The target is an archaeal transcriptional regulator of the Lrp/AsnC family. Its site combines strands, loops and the end of a helix, with hydrophobic side chains set among charged ones.

Target sequence: MVDKKSAEIDRSDIEEAMKSYYQDEPVKALIGLKVDTKYTDEIAKAVSLYENIVDVYLVTGDMDLLLKGYFENFKVLKDFLVKEVPKITGVKETKTMQVVTTFKEDGKVIDI

Starting nanobody: QVQLQESGGGLVQAGESLRLSCAASGGTEYIQTMGWFRQAPGKEREFVASIDRSGSTLYAMDFVKGRFTISRDNSKNTLYLQMNSLKPEDTAVYYCAAGLGARASGEESKYRYWGQGTQVTVSS

Predicted starting complex, target first:
């Protein structure tokens, strides 16, 4: 095996390696949307058409809609947020929470 | 990390029934849709049936819907295919597949995880 020689490590090489590592892992995310209220139903219908989105809730509090979604990798999540959501009229703001660990879901204990 | 393990294949006579099972393990919260595909010798792999977590189903063409029933048990992370009135043309390797998408689909590209396949042979 050829020895690795680290005369100099470019920061962009480290960043690329980290992106490649994370981009191959599936991502589970909770996505809050703040919306113009006259478009709430239209937005809920529009986001429900995406196969990545498995749940859509109208919620109280700081956000208006809460989505749960699964994405093949981080790039697909980013593309949803940057490319797809902006096409939907009335979305004012997004807040995204990537799920690190699911302890219980659908009444089933998974990882506690 | 998700792993799929098919079972229940084998040799049967035309007109008989088989039930295929597929057990999912590892990271199963990422599995939203599951499906069955099959590949006969010398042919391309083809869609058989798919089911989402809510139990909504999609079947390939009418000829399988009348004889095959897909189901899943979310509490056991297990997918089933009940195959009735088997014909020699049903002879194939049957593959279990699972994906992240919320809706049942016949498109192979929607399925991230695949089993090794189980052979079903129907003799006349």
């Amino acid at each position: 095996m050829v020895d690795k020689k680290s005369a100099e490590i470019d920061r962009s090489d480290i960043e690329e390696a980290m992106k490649s590592y994370y981009q191959d892992e599936p991502v589970k995310a909770l996505i809050g949307l703040k919306v113009d209220t006259k478009y709430t139903d239209e937005i809920a219908k529009a986001v429900s058409l995406y196969e990545n989105i498995v749940d859509v809730y109208l919620v109280t509090g700081d956000m208006d809609l809460l989505l749960k979604g699964y994405f093949e990798n981080f790039k697909v999540l980013k593309d949803f947020l940057v490319k797809e959501v902006p096409k939907i009229t009335g979305v004012k703001e997004t807040k995204t929470m990537q799920v690190v660990t699911t302890f219980k879901e659908d009444g089933k204990v998974i990882d506690i | 990390q998700v792993q799929l393990q098919e079972s229940g294949g084998g040799l049967v006579q035309a007109g008989e029934s088989l039930r295929l099972s597929c057990a999912a393990s590892g990271g199963t919260e990422y599995i939203q849709t599951m499906g069955w595909f099959r590949q006969a010798p010398g042919k391309e792999r083809e869609f058989v049936a798919s089911i989402d977590r809510s139990g909504s189903t999609l079947y390939a063409m009418d000829f399988v819907k009348g004889r095959f029933t897909i189901s899943r048990d979310n509490s056991k992370n297990t997918l089933y295919l009940q195959m009735n009135s088997l014909k020699p043309e049903d002879t194939a390797v049957y593959y279990c597949a699972a994906g992240l998408g919320a809706r049942a689909s016949g498109e192979e590209s929607k399925y991230r995880y695949w089993g090794q396949g189980t052979q079903v042979t129907v003799s006349s």

Every structure and binding change here is computed by a model that judges predicted interfaces; none is measured. Numbering runs sequentially along each chain, not by an antibody scheme.

Initially, the nanobody's CDR1 lies against target P26, K28, V54 and Y70, while CDR3 reaches target L49, E51 and E72. Each round mutates the parent sequence, the best nanobody so far.

Round 1: what does Y30H+L100I+R103G do?

Prediction: The variant scores far below the parent sequence. CDR1's Y30 and CDR3's L100 originally share target P26 and Y70, while CDR3's R103 hydrogen-bonds to the backbone of target S48 and L49. The model cannot place the variant reliably, and no single mutation can be blamed.

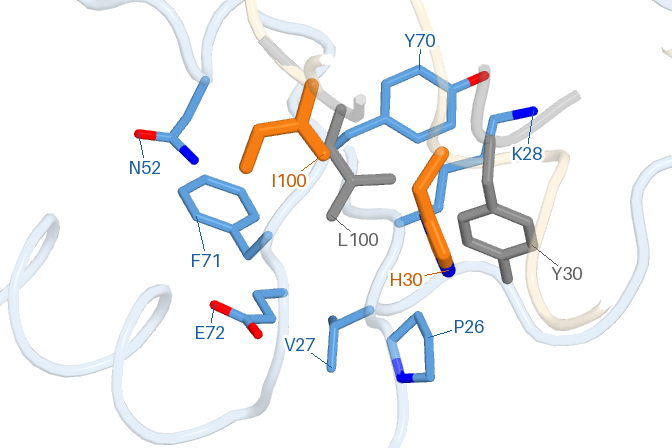
Y30H and L100I near target P26, Y70 and E72, with old side chains gray, new ones orange and target residues blue. These views use one predicted model apiece and draw its polar contacts as dashes; the text follows the consensus of the predictions, so the two can differ.

Round 2: how about Y30K+L100R+R103Y at the same positions?

Prediction: Binding is much less likely, by the model, and no dependable arrangement emerges. Positive charges replace two side chains that cover target P26 and Y70, plausibly a poor match for those rings, though R103Y may also contribute.

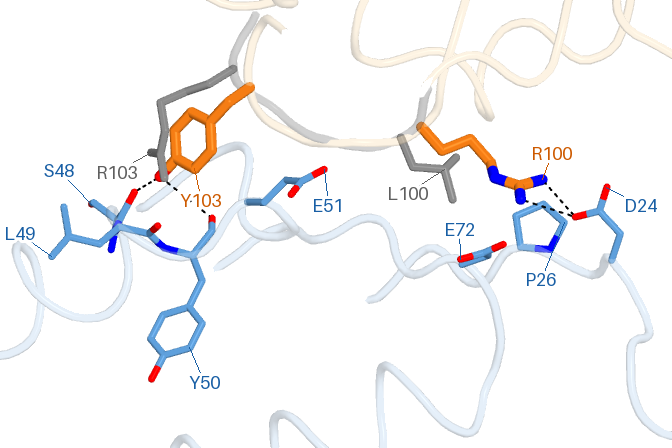
L100R and R103Y beside target P26, L49, E51 and E72.

Round 3: what happens with A102V alone, in CDR3?

Prediction: It greatly underperforms in silico. The nanobody's A102 makes a backbone-to-backbone hydrogen bond with target E51 and touches target V54. Branched valine may fit awkwardly in this parent's loop, but without a trustworthy structure the cause stays open.

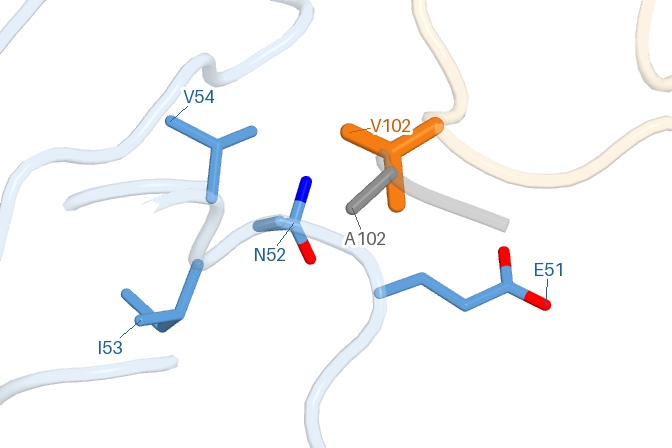
A102V with target E51, I53 and V54.

Round 4: how does Y30W fare in CDR1?

Prediction: Predicted affinity is higher. Tryptophan keeps tyrosine's contacts with target P26, K28 and Y70 and adds V27, suggesting that the broader ring covers this patch more fully. Y30W joins the parent sequence.

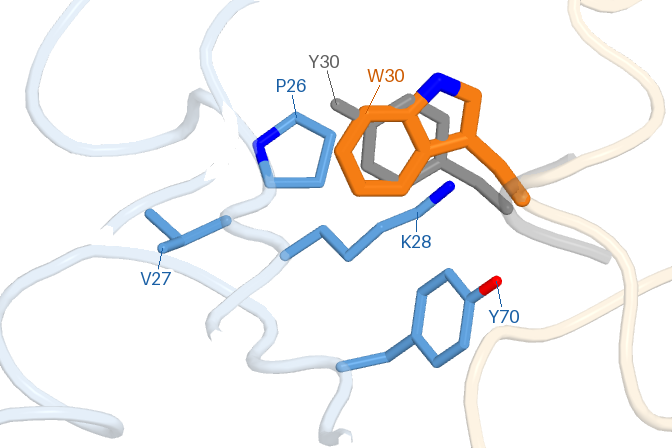
Y30W against target P26, V27, K28 and Y70.

Round 5: what follows from E29L+R103H+R112H?

Prediction: The set is predicted to destabilize the complex severely. In the parent, CDR1's E29 forms a salt bridge with target K28, CDR3's R112 pairs with target D24 and E72, and R103 only grazes target L49. The variant's placement is uncertain, but leucine and mostly neutral histidine would probably forfeit those charge pairs.

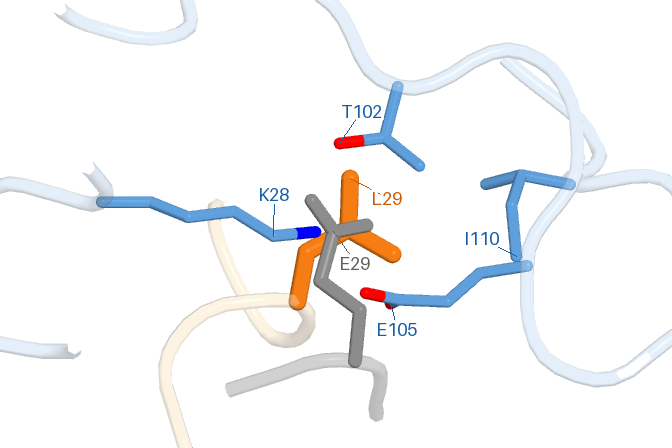
E29L near target K28, T102 and E105.

Round 6: where does E29D+Q32V+G101H lead?

Prediction: It outperforms the parent in silico. The nanobody's D29 keeps the salt bridge to target K28 and hydrogen bonds to target Y70 and T102. It now also nestles against target T102 and I110, though near the like charge of target E105. CDR1's V32 meets target V54 and Y70 as glutamine does, but with a nonpolar surface, and CDR3's H101 just brushes target E51, like glycine.

Meanwhile, CDR2's R53 gains a hydrogen bond to target Y70 and a salt bridge to target E105, while approaching the positive target K68. Credit cannot be divided, and all three mutations carry forward.

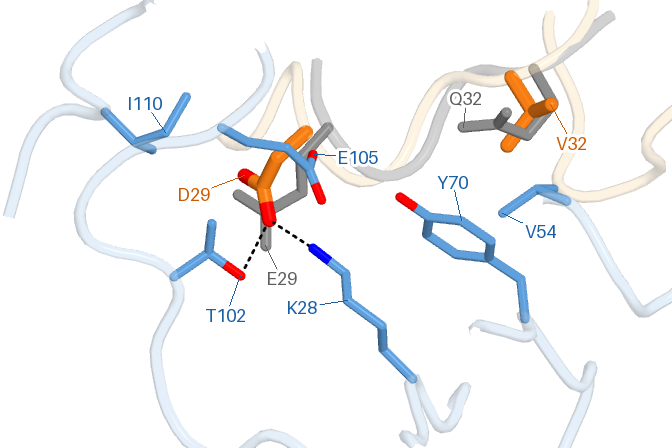
E29D and Q32V among target K28, V54, Y70 and T102.

Round 7: what is the effect of L100K?

Prediction: Predicted affinity is far lower. The parent's leucine rests against target Y70 and E72. Lysine might seem a partner for that glutamate, yet the model finds no convincing complex, which suggests that nonpolar packing matters more here.

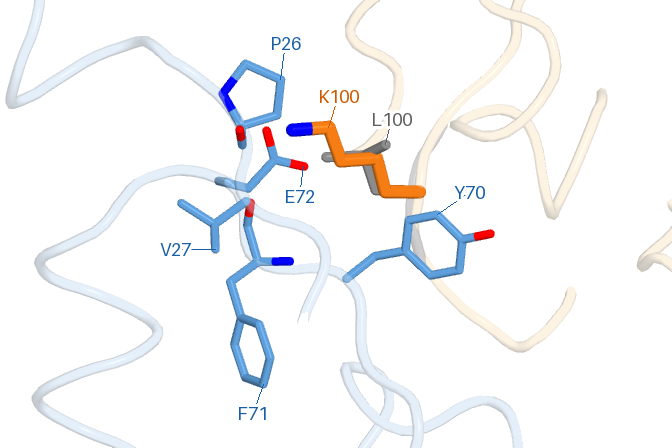
L100K laid onto the earlier design's pose, near target P26, Y70 and E72.

Round 8: what about A102Y?

Prediction: This scores far below the parent. Tyrosine touches target E51 and V54, but alanine's backbone hydrogen bond to E51 is gone. Accommodating the ring probably pulls the two main chains out of alignment.

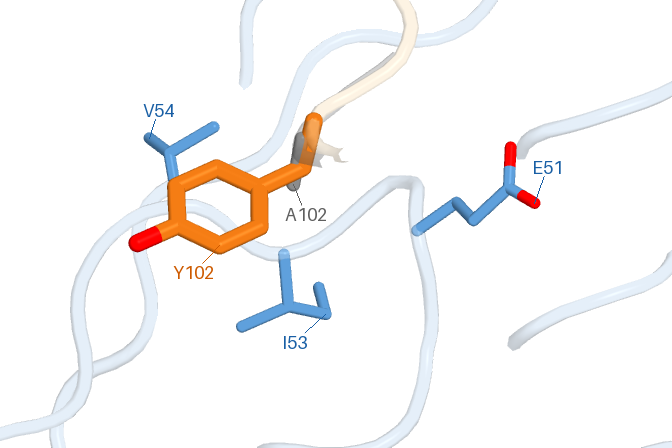
A102Y beside target E51, I53 and V54.

Round 9: how does R53T+L100F+R112S compare?

Prediction: By the model, it is much less likely to bind. The mutations remove the arginines that pair with target E105 and E72 and enlarge the side chain beside target Y70. Lost charge pairing is a reasonable suspect, although no reliable structure supports it.

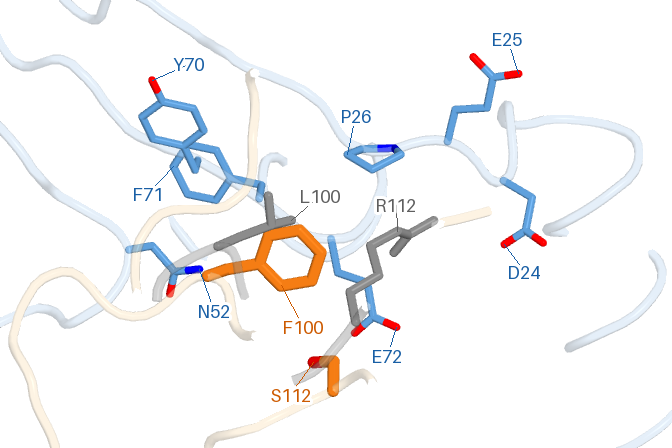
L100F and R112S with target D24, P26, Y70 and E72.

Round 10: what does D29H change?

Prediction: It is predicted to destabilize the complex greatly. Histidine still touches target I110 but loses aspartate's salt bridge to target K28 and hydrogen bonds to target Y70 and T102. The nanobody's R53 also loses its bridge to target E105. The acid appears to organize a wider polar network.

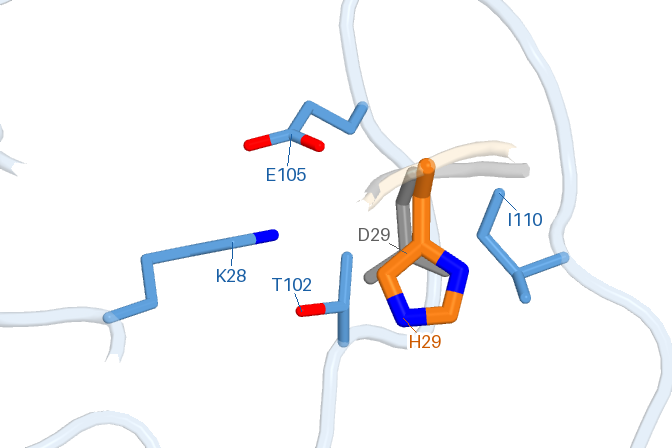
D29H amid target K28, T102, E105 and I110.

Round 11: what comes of R53L+L100I+A102V?

Prediction: The combination scores below the parent. Unlike arginine, L53 makes no lasting target contact, and the nanobody's V32 loses target V54. However, I100 keeps target Y70 and E72 and adds F71, and the nanobody's G27 gains a backbone hydrogen bond with target D111. V102 preserves the backbone bond to target E51, so valine can fit in this setting. Losing R53's polar contacts may explain the decline, but that mutation is not isolated.

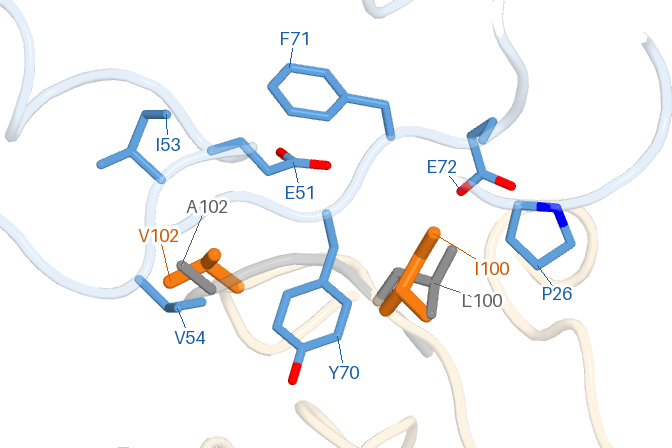
L100I and A102V near target E51, V54, Y70 and F71.

Round 12: and V32R+H101L+A104L?

Prediction: It underperforms by a wide margin in silico, with no well-defined complex. In the parent, V32 lies against target V54 and Y70, whereas H101 scarcely reaches the target and CDR3's A104 has no consistent contact. A long, charged arginine may disrupt valine's patch, though the leucines could also reshape CDR3.

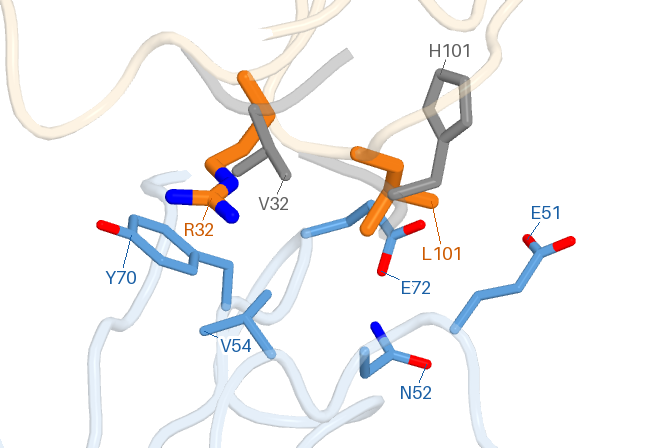
V32R and H101L beside target E51, V54 and Y70.

Round 13: what happens with W30L?

Prediction: Much lower predicted affinity results. Of tryptophan's target partners P26, V27, K28 and Y70, leucine retains only P26, and the nanobody's D29 loses its backbone hydrogen bond to target Y70. Hydrophobicity alone seems insufficient without a broad ring.

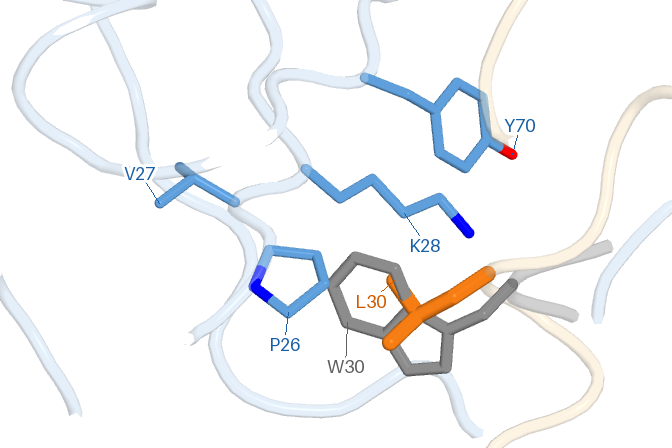
W30L with target P26, V27, K28 and Y70.

Round 14: how does R103F do?

Prediction: It is predicted to stabilize the complex. Arginine's hydrogen bond to the backbone of target S48 gives way to a ring lying along target L49, Y50 and E51. That wider packing apparently outweighs the lost bond, and R103F enters the parent sequence.

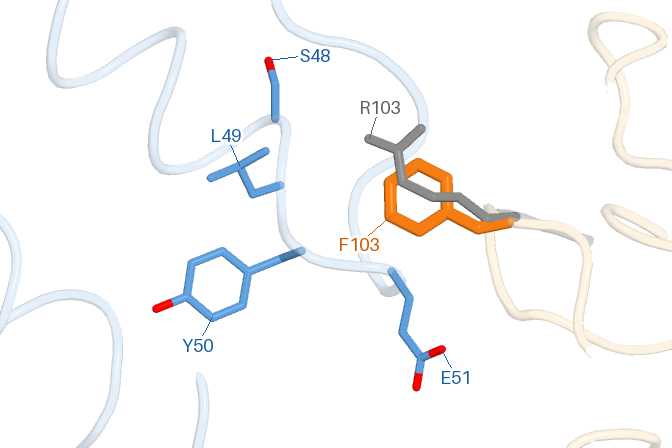
R103F alongside target S48, L49, Y50 and E51.

Round 15: what about F103L?

Prediction: The variant is less likely to bind, by the model. Leucine keeps target E51 but gives up L49 and Y50, probably because it spans less surface. Gains elsewhere, including a salt bridge from the nanobody's R112 to target D24, do not compensate.

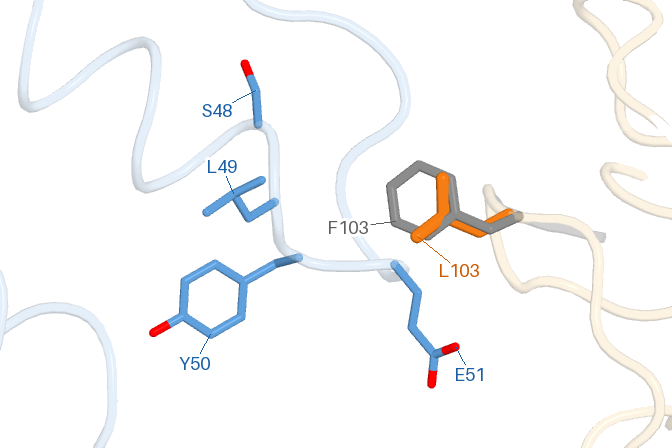
F103L near target S48, L49, Y50 and E51.

Round 16: what does D29E+V32E+L100Y bring?

Prediction: It scores far below the parent, and its binding geometry is unresolved. Glutamate at nanobody position 29 pairs with target K28 in an earlier parent, so suspicion falls more on the new charge beside target V54 and Y70, or the added bulk beside target Y70 and E72. These effects cannot be separated.

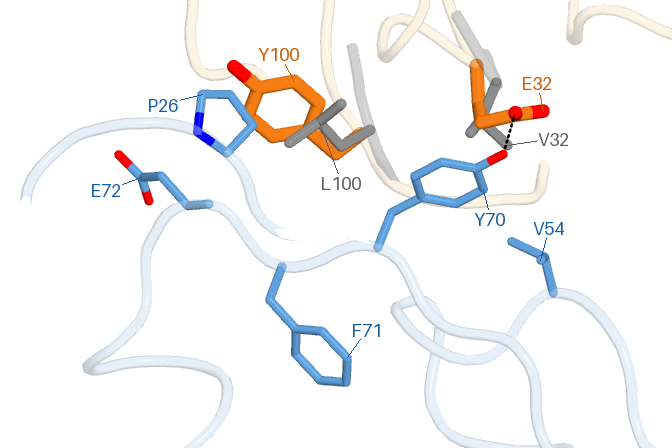
L100Y and V32E with target V54, Y70 and E72.

The best design overall carries E29D+Y30W+Q32V+G101H+R103F. It scores far above the starting nanobody, and the model is confident in its interface.

Final sequence: QVQLQESGGGLVQAGESLRLSCAASGGTDWIVTMGWFRQAPGKEREFVASIDRSGSTLYAMDFVKGRFTISRDNSKNTLYLQMNSLKPEDTAVYYCAAGLHAFASGEESKYRYWGQGTQVTVSS

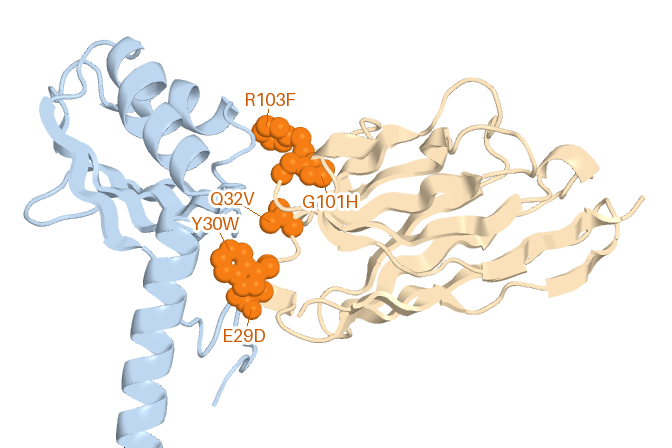
The whole final complex, with the target pale blue, the nanobody pale orange and side chains that differ from the start as orange spheres.

What, then, does this target want? The predictions favor nonpolar cover around target Y70, supplied by a broad aromatic at nanobody position 30, leucine at 100 and, on less direct evidence, valine at 32. They also favor phenylalanine at 103 along target L49 to E51, and a small residue at 102 that preserves the backbone bond to target E51. Complementary charges surround this core: nanobody D29 with target K28, and nanobody R53, K110 and R112 with target E105, E51 and E72, respectively.

The predictions argue against leucine in place of the rings at nanobody positions 30 and 103, positive charge at 100, bulk at 102 and loss of the acid at 29. Charge at 32 and removal of R53 or R112 also look unfavorable, though these are seen only alongside other mutations.